# Designing a minibinder against a Bdellovibrio VOC family protein

The target is a VOC family protein from Bdellovibrio, or possibly one domain of it: MDFIGHISFSVSDFQKSLAFYDAVLGELGHQRMYTAASGAGWGRSVGREFFEIKKRVEKASAPSEGFHLAFHANKKEEVHRFYEQALKHGGRDNGAPGPRPDYGTDYYAAFVIDPDGYELEVKLFV

The starting minibinder: QEYVEIDLRELLDVEDPEFLERVFLEFRYVAADKLGLPPIPLTLTEDNTLVIDREQFEARFGDEAEAVIPEIEERLREIARRLQ

Co-folded model of the target and the binder:
């Protein structure tokens, strides 16, 4: 069992965020395991979702500068596909796939911003 | 018959969509723990129908699939009784 049970983001445009997270988390091997009117969750099994979004009536607001969520990838190809899918589905560039020597000689990552302004990273140690 | 569909309003004799969604969200943990559904996505529609892809459901349970449906219904009723 992972140390963090799950993480949940409030989102403004539920359908747009469903499509975004289906695309980016799907490249990392996570599937949407539940969908309801108030939210949805991704993981590898129902009831054990790692990541959720919650629909808000009001516009969602990303956390203060400095918030950051990093997902693990298993291959460089997943880092590239995550990044490409994010840009295709309403995300924004925040750092193209590549090595990050300031973080470590084996650190490989990409950075994107989701449709609500949440800063995301996908990374692996190569 | 592309889906297993369970109308929660009809099953539980409840109209309140917030209550029905709460039952659905609680059911996710029962599905994982008791019913052996870990790789099968669950959806609650805007009409409060629980929807499961029939092909995935039948692949998981084989010849036992139809017997799982009444068990799902009973678990939903149990959750609803507890939350009332």
């Amino acid at each position: 069992m992972d140390f963090i049970g799950h993480i949940s983001f409030s989102v403004s445009d539920f359908q747009k965020s469903l499509a975004f997270y289906d695309a980016v988390l799907g490249e990392l091997g996570h599937q949407r395991m539940y969908t309801a009117a108030s939210g949805a969750g991704w993981g590898r099994s129902v009831g054990r979702e790692f990541f959720e979004i919650k629909k808000r009536v009001e516009k969602a607001s990303a956390p203060s500068e400095g918030f950051h969520l990093a997902f693990h990838a298993n291959k460089k190809e997943e880092v590239h596909r995550f990044y490409e899918q994010a840009l295709k589905h309403g995300g924004r560039d925040n750092g193209a796939p590549g090595p990050r020597p300031d973080y470590g000689t084996d650190y490989y990552a990409a950075f994107v911003i989701d449709p609500d302004g949440y800063e995301l990273e996908v990374k692996l140690f190569v | 018959q592309e889906y297993v569909e369970i109308d929660l309003r009809e099953l539980l004799d409840v109209e309140d969509p917030e209550f029905l969604e709460r039952v659905f969200l609680e059911f996710r943990y029962v599905a994982a723990d008791k019913l052996g559904l870990p790789p099968i996505p669950l959806t609650l529609t805007e009409d409060n129908t629980l929807v499961i892809d029939r092909e995935q459901f039948e692949a998981r349970f084989g010849d036992e699939a139809e017997a799982v449906i009444p068990e799902i219904e009973e678990r939903l009723r149990e959750i609803a009784r507890r939350l009332q």

All structures and outcomes here are computed predictions, not laboratory measurements.

## Round 1: A32F and I40E

The binder's A32, in helix 2, grazes target V46, and its loop residue I40 grazes target M33 and V46. With A32F and I40E, the predicted grip loosens sharply. The variant has no reliable docked position. A bulky ring or a charge may suit this greasy patch poorly, but neither swap can be blamed alone.

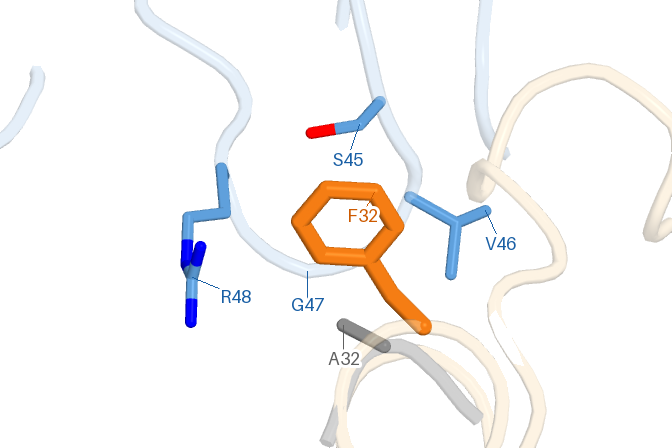
A32F laid onto the earlier pose near target V46 and G47, with the old side chain gray, the new one orange and target residues blue. Only one of the repeated predictions is pictured each time, with dashes for its possible hydrogen bonds; some don't hold up in repeat predictions, and the text doesn't count them.

## Round 2: P41M

Binder P41, just before strand 2, rests against target M33. Applied to the incumbent, P41M strongly disfavors predicted binding. No convincing complex emerges. Proline's rigid ring may set up the next residue, binder L42, for its backbone hydrogen bonds to target M33 and T35.

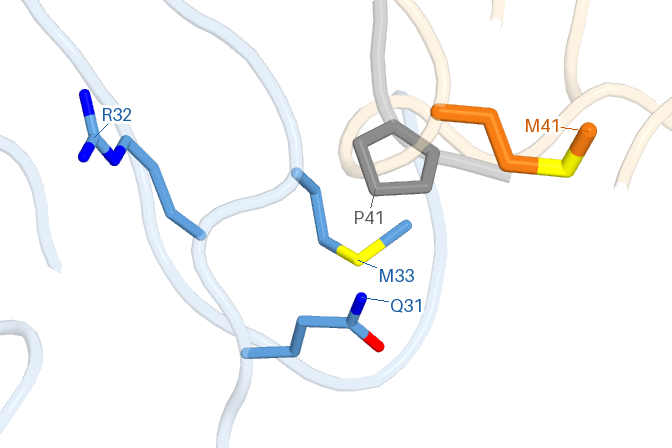
P41M laid onto the earlier pose, beside target Q31, R32 and M33.

## Round 3: E21Y and L44I

Binder E21, in helix 2, lies against target A36, A37 and S38, hydrogen-bonding to the serine's side chain and backbone. Binder L44, in strand 2, touches target A36 and makes a backbone hydrogen bond with target T35. E21Y and L44I leave a much weaker predicted binder, with no dependable placement. Tyrosine probably cannot reproduce glutamate's hydrogen bonds, though this pair does not isolate it.

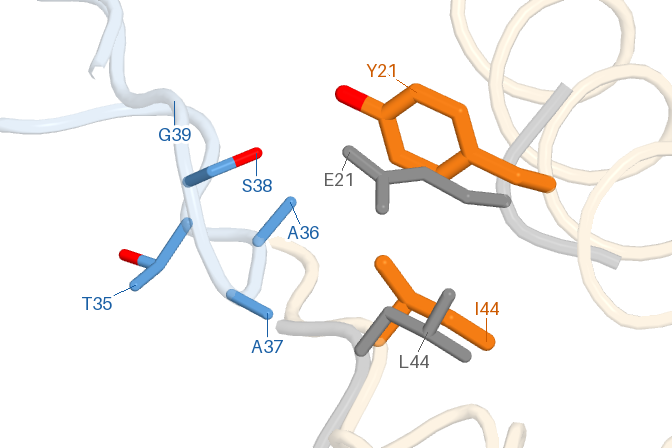
E21Y and L44I beside target T35 through G39.

## Round 4: P38V

Binder loop residue P38 touches target S45 and shares a backbone hydrogen bond with target V46. After P38V, the modelled grip is about as it was, and the incumbent stays. Valine keeps the S45 contact but loses the hydrogen bond, so proline seems dispensable here.

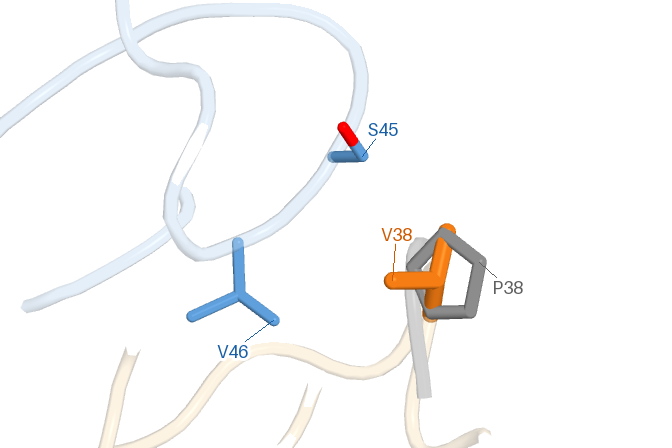
P38V beside target S45 and V46.

## Round 5: L44K

Binder L44 pairs its backbone with target T35 and leans on target A36. L44K heavily disfavors computed binding. The variant finds no trustworthy fit, perhaps because a charged lysine is a poor substitute for leucine against a nonpolar alanine.

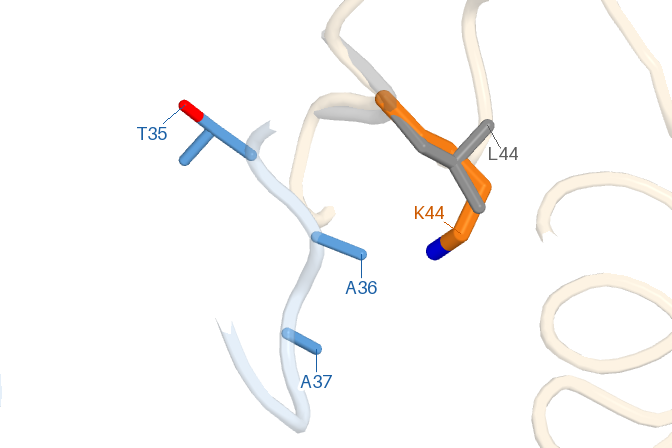
L44K laid onto the earlier pose, near target T35, A36 and A37.

## Round 6: I40W

Binder I40 only brushes target M33 and V46. I40W leaves the design a weaker binder in the prediction. Tryptophan makes the same faint contacts, so its bulk apparently buys nothing, though the contacts do not explain the loss.

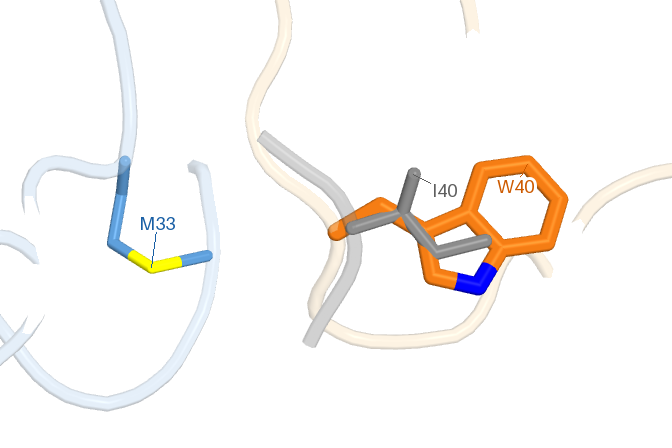
I40W beside target M33.

## Round 7: F24I and L44Y

Binder F24, in helix 2, sits against target Y34 and A36, while binder L44 meets target T35 and A36. F24I with L44Y greatly loosens the predicted grip. No credible docking remains. Removing one ring and adding another may spoil the fit around A36, and either swap could be responsible.

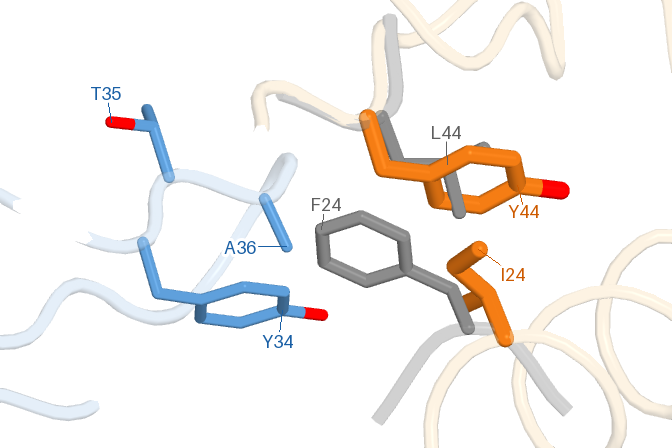
L44Y and F24I around target Y34, T35 and A36.

## Round 8: K34E and P39R

Binder K34, in helix 2, has no lasting contact with the target, and binder loop residue P39 skims target Q31, M33 and R44. Together, K34E and P39R favor predicted binding, and both enter the incumbent. E34 still makes no steady contact, and R39 only skims target M33 and R44. The contacts leave the gain unexplained.

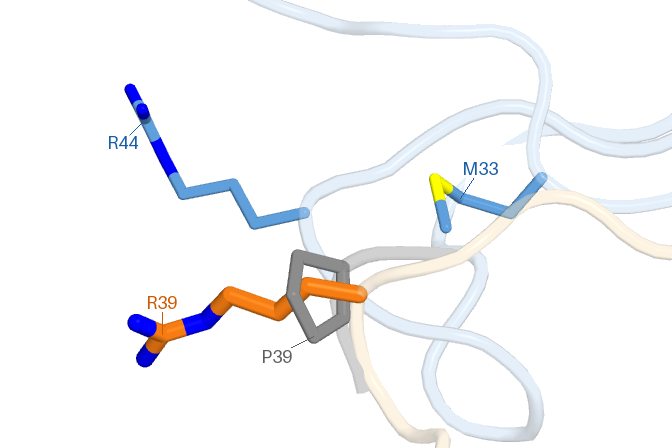
P39R near target M33 and R44.

## Round 9: E5R and P38G

Binder E5, in strand 1, makes no steady target contact, while binder P38 hydrogen-bonds to target V46, backbone to backbone. E5R and P38G yield a stronger predicted binder, which becomes the incumbent. R5 also stays clear of the target, and G38 keeps the hydrogen bond. Glycine may let the loop settle more comfortably, but the credit cannot be divided.

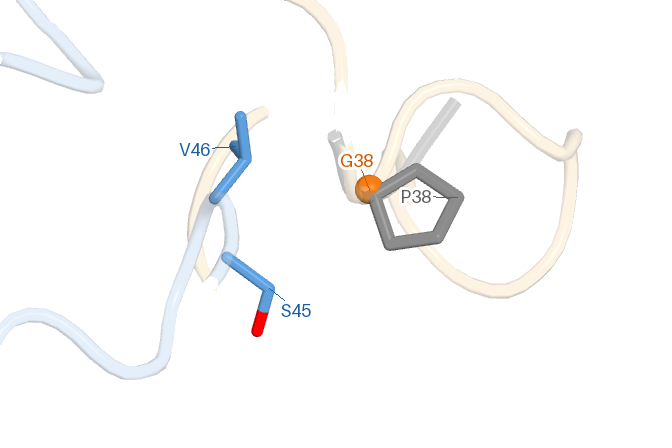
P38G beside target S45 and V46.

## Round 10: F24W and A32I

Binder F24 contacts target Y34 and A36, and binder A32 now nestles against target V46. With F24W and A32I, the computed grip slackens drastically. The variant cannot be placed with confidence. Both swaps add bulk, so crowding at either site is plausible.

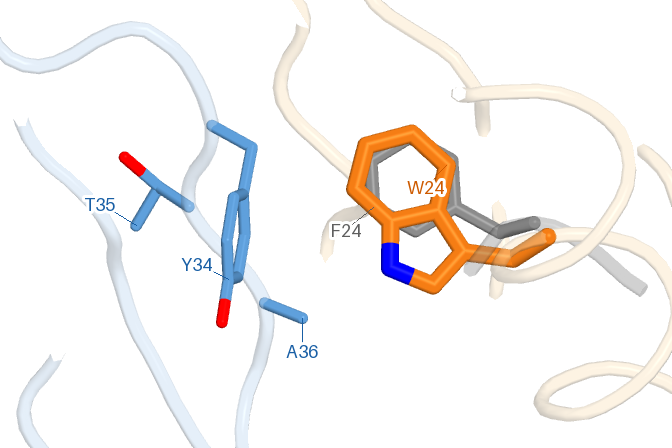
F24W beside target Y34, T35 and A36.

## Round 11: Y29F and L44I

Binder Y29, in helix 2, lightly touches target G47, and binder L44 holds its backbone bond to target T35. Y29F with L44I is roughly neutral for predicted binding and is not kept.

F29 sits more firmly on target G47, and I44 keeps the bond while touching target A36. Binder E21 gains a hydrogen bond to the backbone of target A37, but binder R28 loses its salt bridge to target E52. These shifts may cancel out. Since isoleucine is tolerated here, E21Y becomes the likelier culprit in round 3.

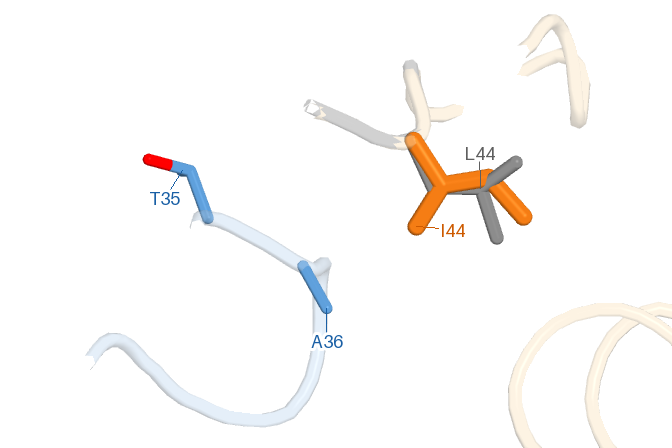
L44I beside target T35 and A36.

## Round 12: R39P

Binder R39 grazes target M33 and R44. R39P, which restores the original residue, makes a stronger predicted binder and the new incumbent. The contacts are just as faint, but proline may stiffen the loop, and it removes a positive charge near target R44. In hindsight, K34E probably drove the gain in round 8.

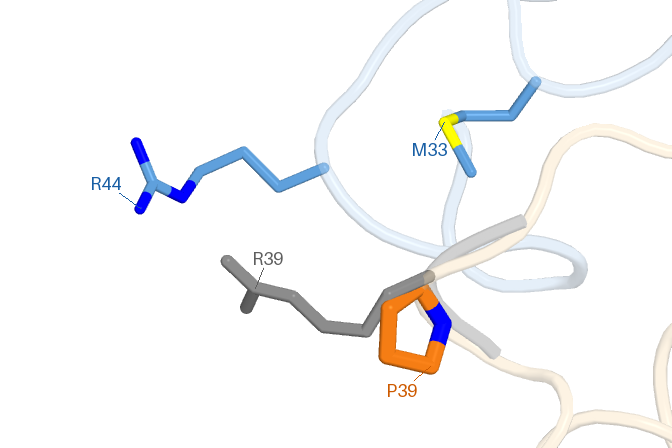
R39P near target M33 and R44.

## Round 13: P39W

Binder P39 sits at the fringe of target M33 and R44. P39W loosens the modelled grip. Tryptophan reaches those residues no better. With both arginine and tryptophan trailing proline, this position seems to matter more for loop shape than for contact.

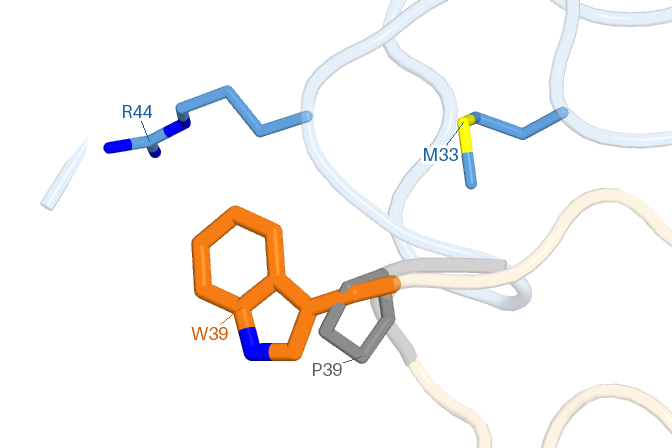
P39W near target M33 and R44.

## Round 14: F24I and D33V

Binder F24 lies against target Y34 and A36, and in the incumbent, binder D33 in helix 2 forms a salt bridge with target R48. F24I with D33V strongly disfavors predicted binding.

I24 loses target A36 and only grazes target Y34, while V33 gives up the salt bridge. Binder L44 picks up contact with target A36, but binder E21 slips from target S38, losing its hydrogen bond to that backbone. The helix seems to sit less securely, though the two swaps are not separated.

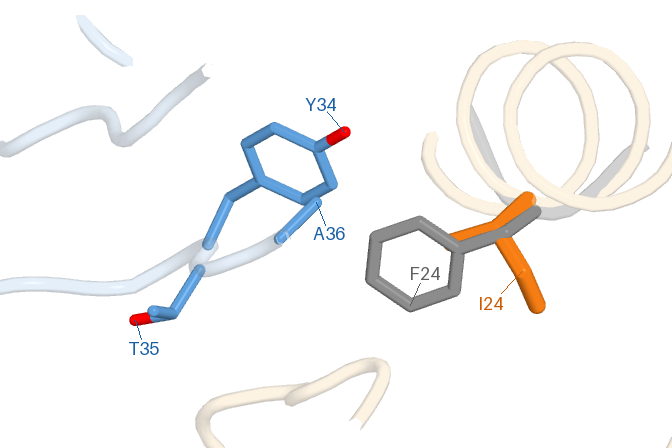
F24I beside target Y34, T35 and A36.

## Round 15: E21L and L42Y

Binder E21 touches target A36 and hydrogen-bonds to target S38. Binder L42 pairs its backbone with target M33 and T35 and touches target V46. E21L and L42Y leave a far weaker predicted binder, with no reliable pose. Leucine's side chain cannot hydrogen-bond, and tyrosine may crowd V46, so either could account for it.

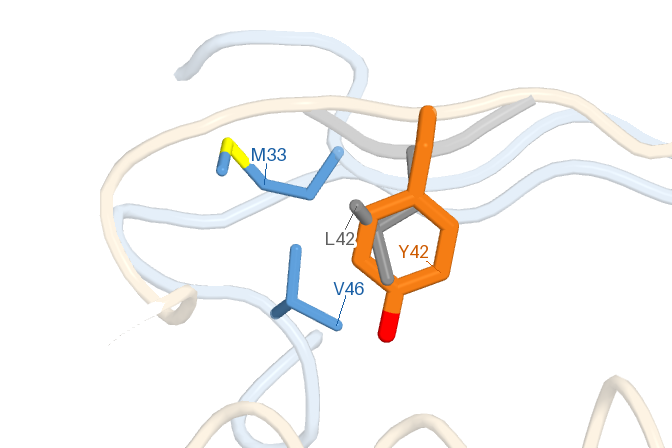
L42Y beside target M33 and V46.

## Round 16: D33E and I40L

Binder D33 pairs with the charge of target R48, and binder I40 brushes target M33 and V46. After D33E and I40L, the predicted grip is about unchanged, so the incumbent stands. L40 makes the same light contacts, while E33 only grazes R48. The salt bridge therefore looks expendable, which casts more suspicion on F24I in round 14.

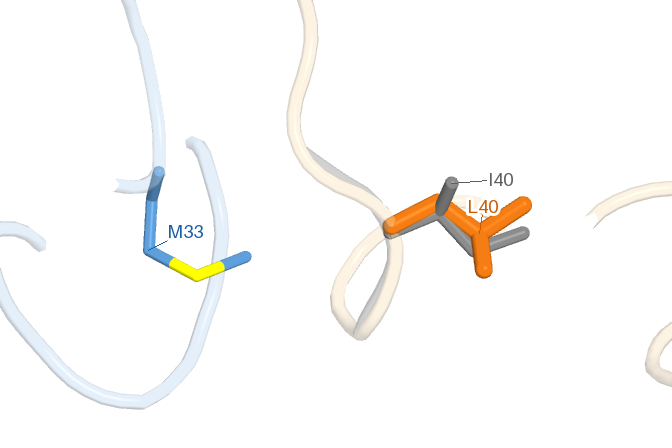
I40L beside target M33.

## What this target wants

The best design comes from round 12 and carries E5R, K34E and P38G. It is predicted to bind far better than the start, with a confidently modelled interface.

Its sequence: QEYVRIDLRELLDVEDPEFLERVFLEFRYVAADELGLGPIPLTLTEDNTLVIDREQFEARFGDEAEAVIPEIEERLREIARRLQ

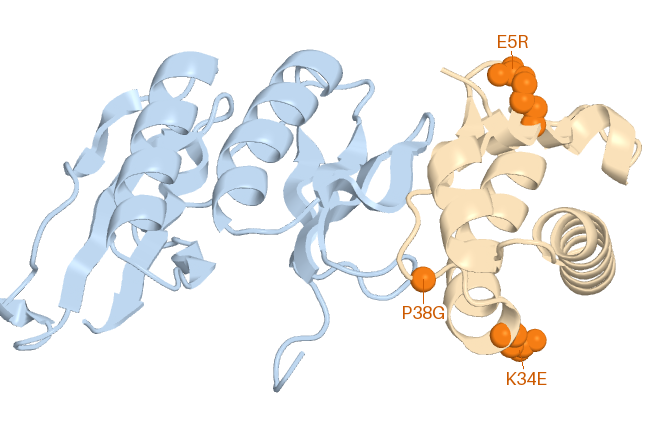
The final complex, with the target pale blue, the binder pale orange and side chains that differ from the start as orange spheres.

The predictions favor a binder strand paired with the target's strand, with binder L42 and L44 making backbone hydrogen bonds to target M33 and T35. Proline suits binder position 41, and position 44 appears to want an aliphatic side chain such as leucine or isoleucine.

On helix 2, they favor keeping glutamate at 21 for target S38 and phenylalanine at 24 for target Y34 and A36, although both were only ever swapped alongside other residues. Binder L25 and R28, never varied, also cover target Y34, and R28 forms salt bridges with target E49 and E52. Either tyrosine or phenylalanine seems acceptable at binder position 29, against target G47.

In the binder's loop, the favored design has glycine at 38, whose backbone bonds to target S45 and V46, then proline at 39 and a medium aliphatic residue at 40. Its R5 and E34 make no steady target contact, so any help from them is probably indirect.

The predictions argue against lysine at binder position 44, methionine at 41, arginine at 39 and tryptophan at 39 or 40. Less certainly, they discourage extra bulk at 32 and 42. No variant that enlarges a closely fitting side chain improves predicted binding.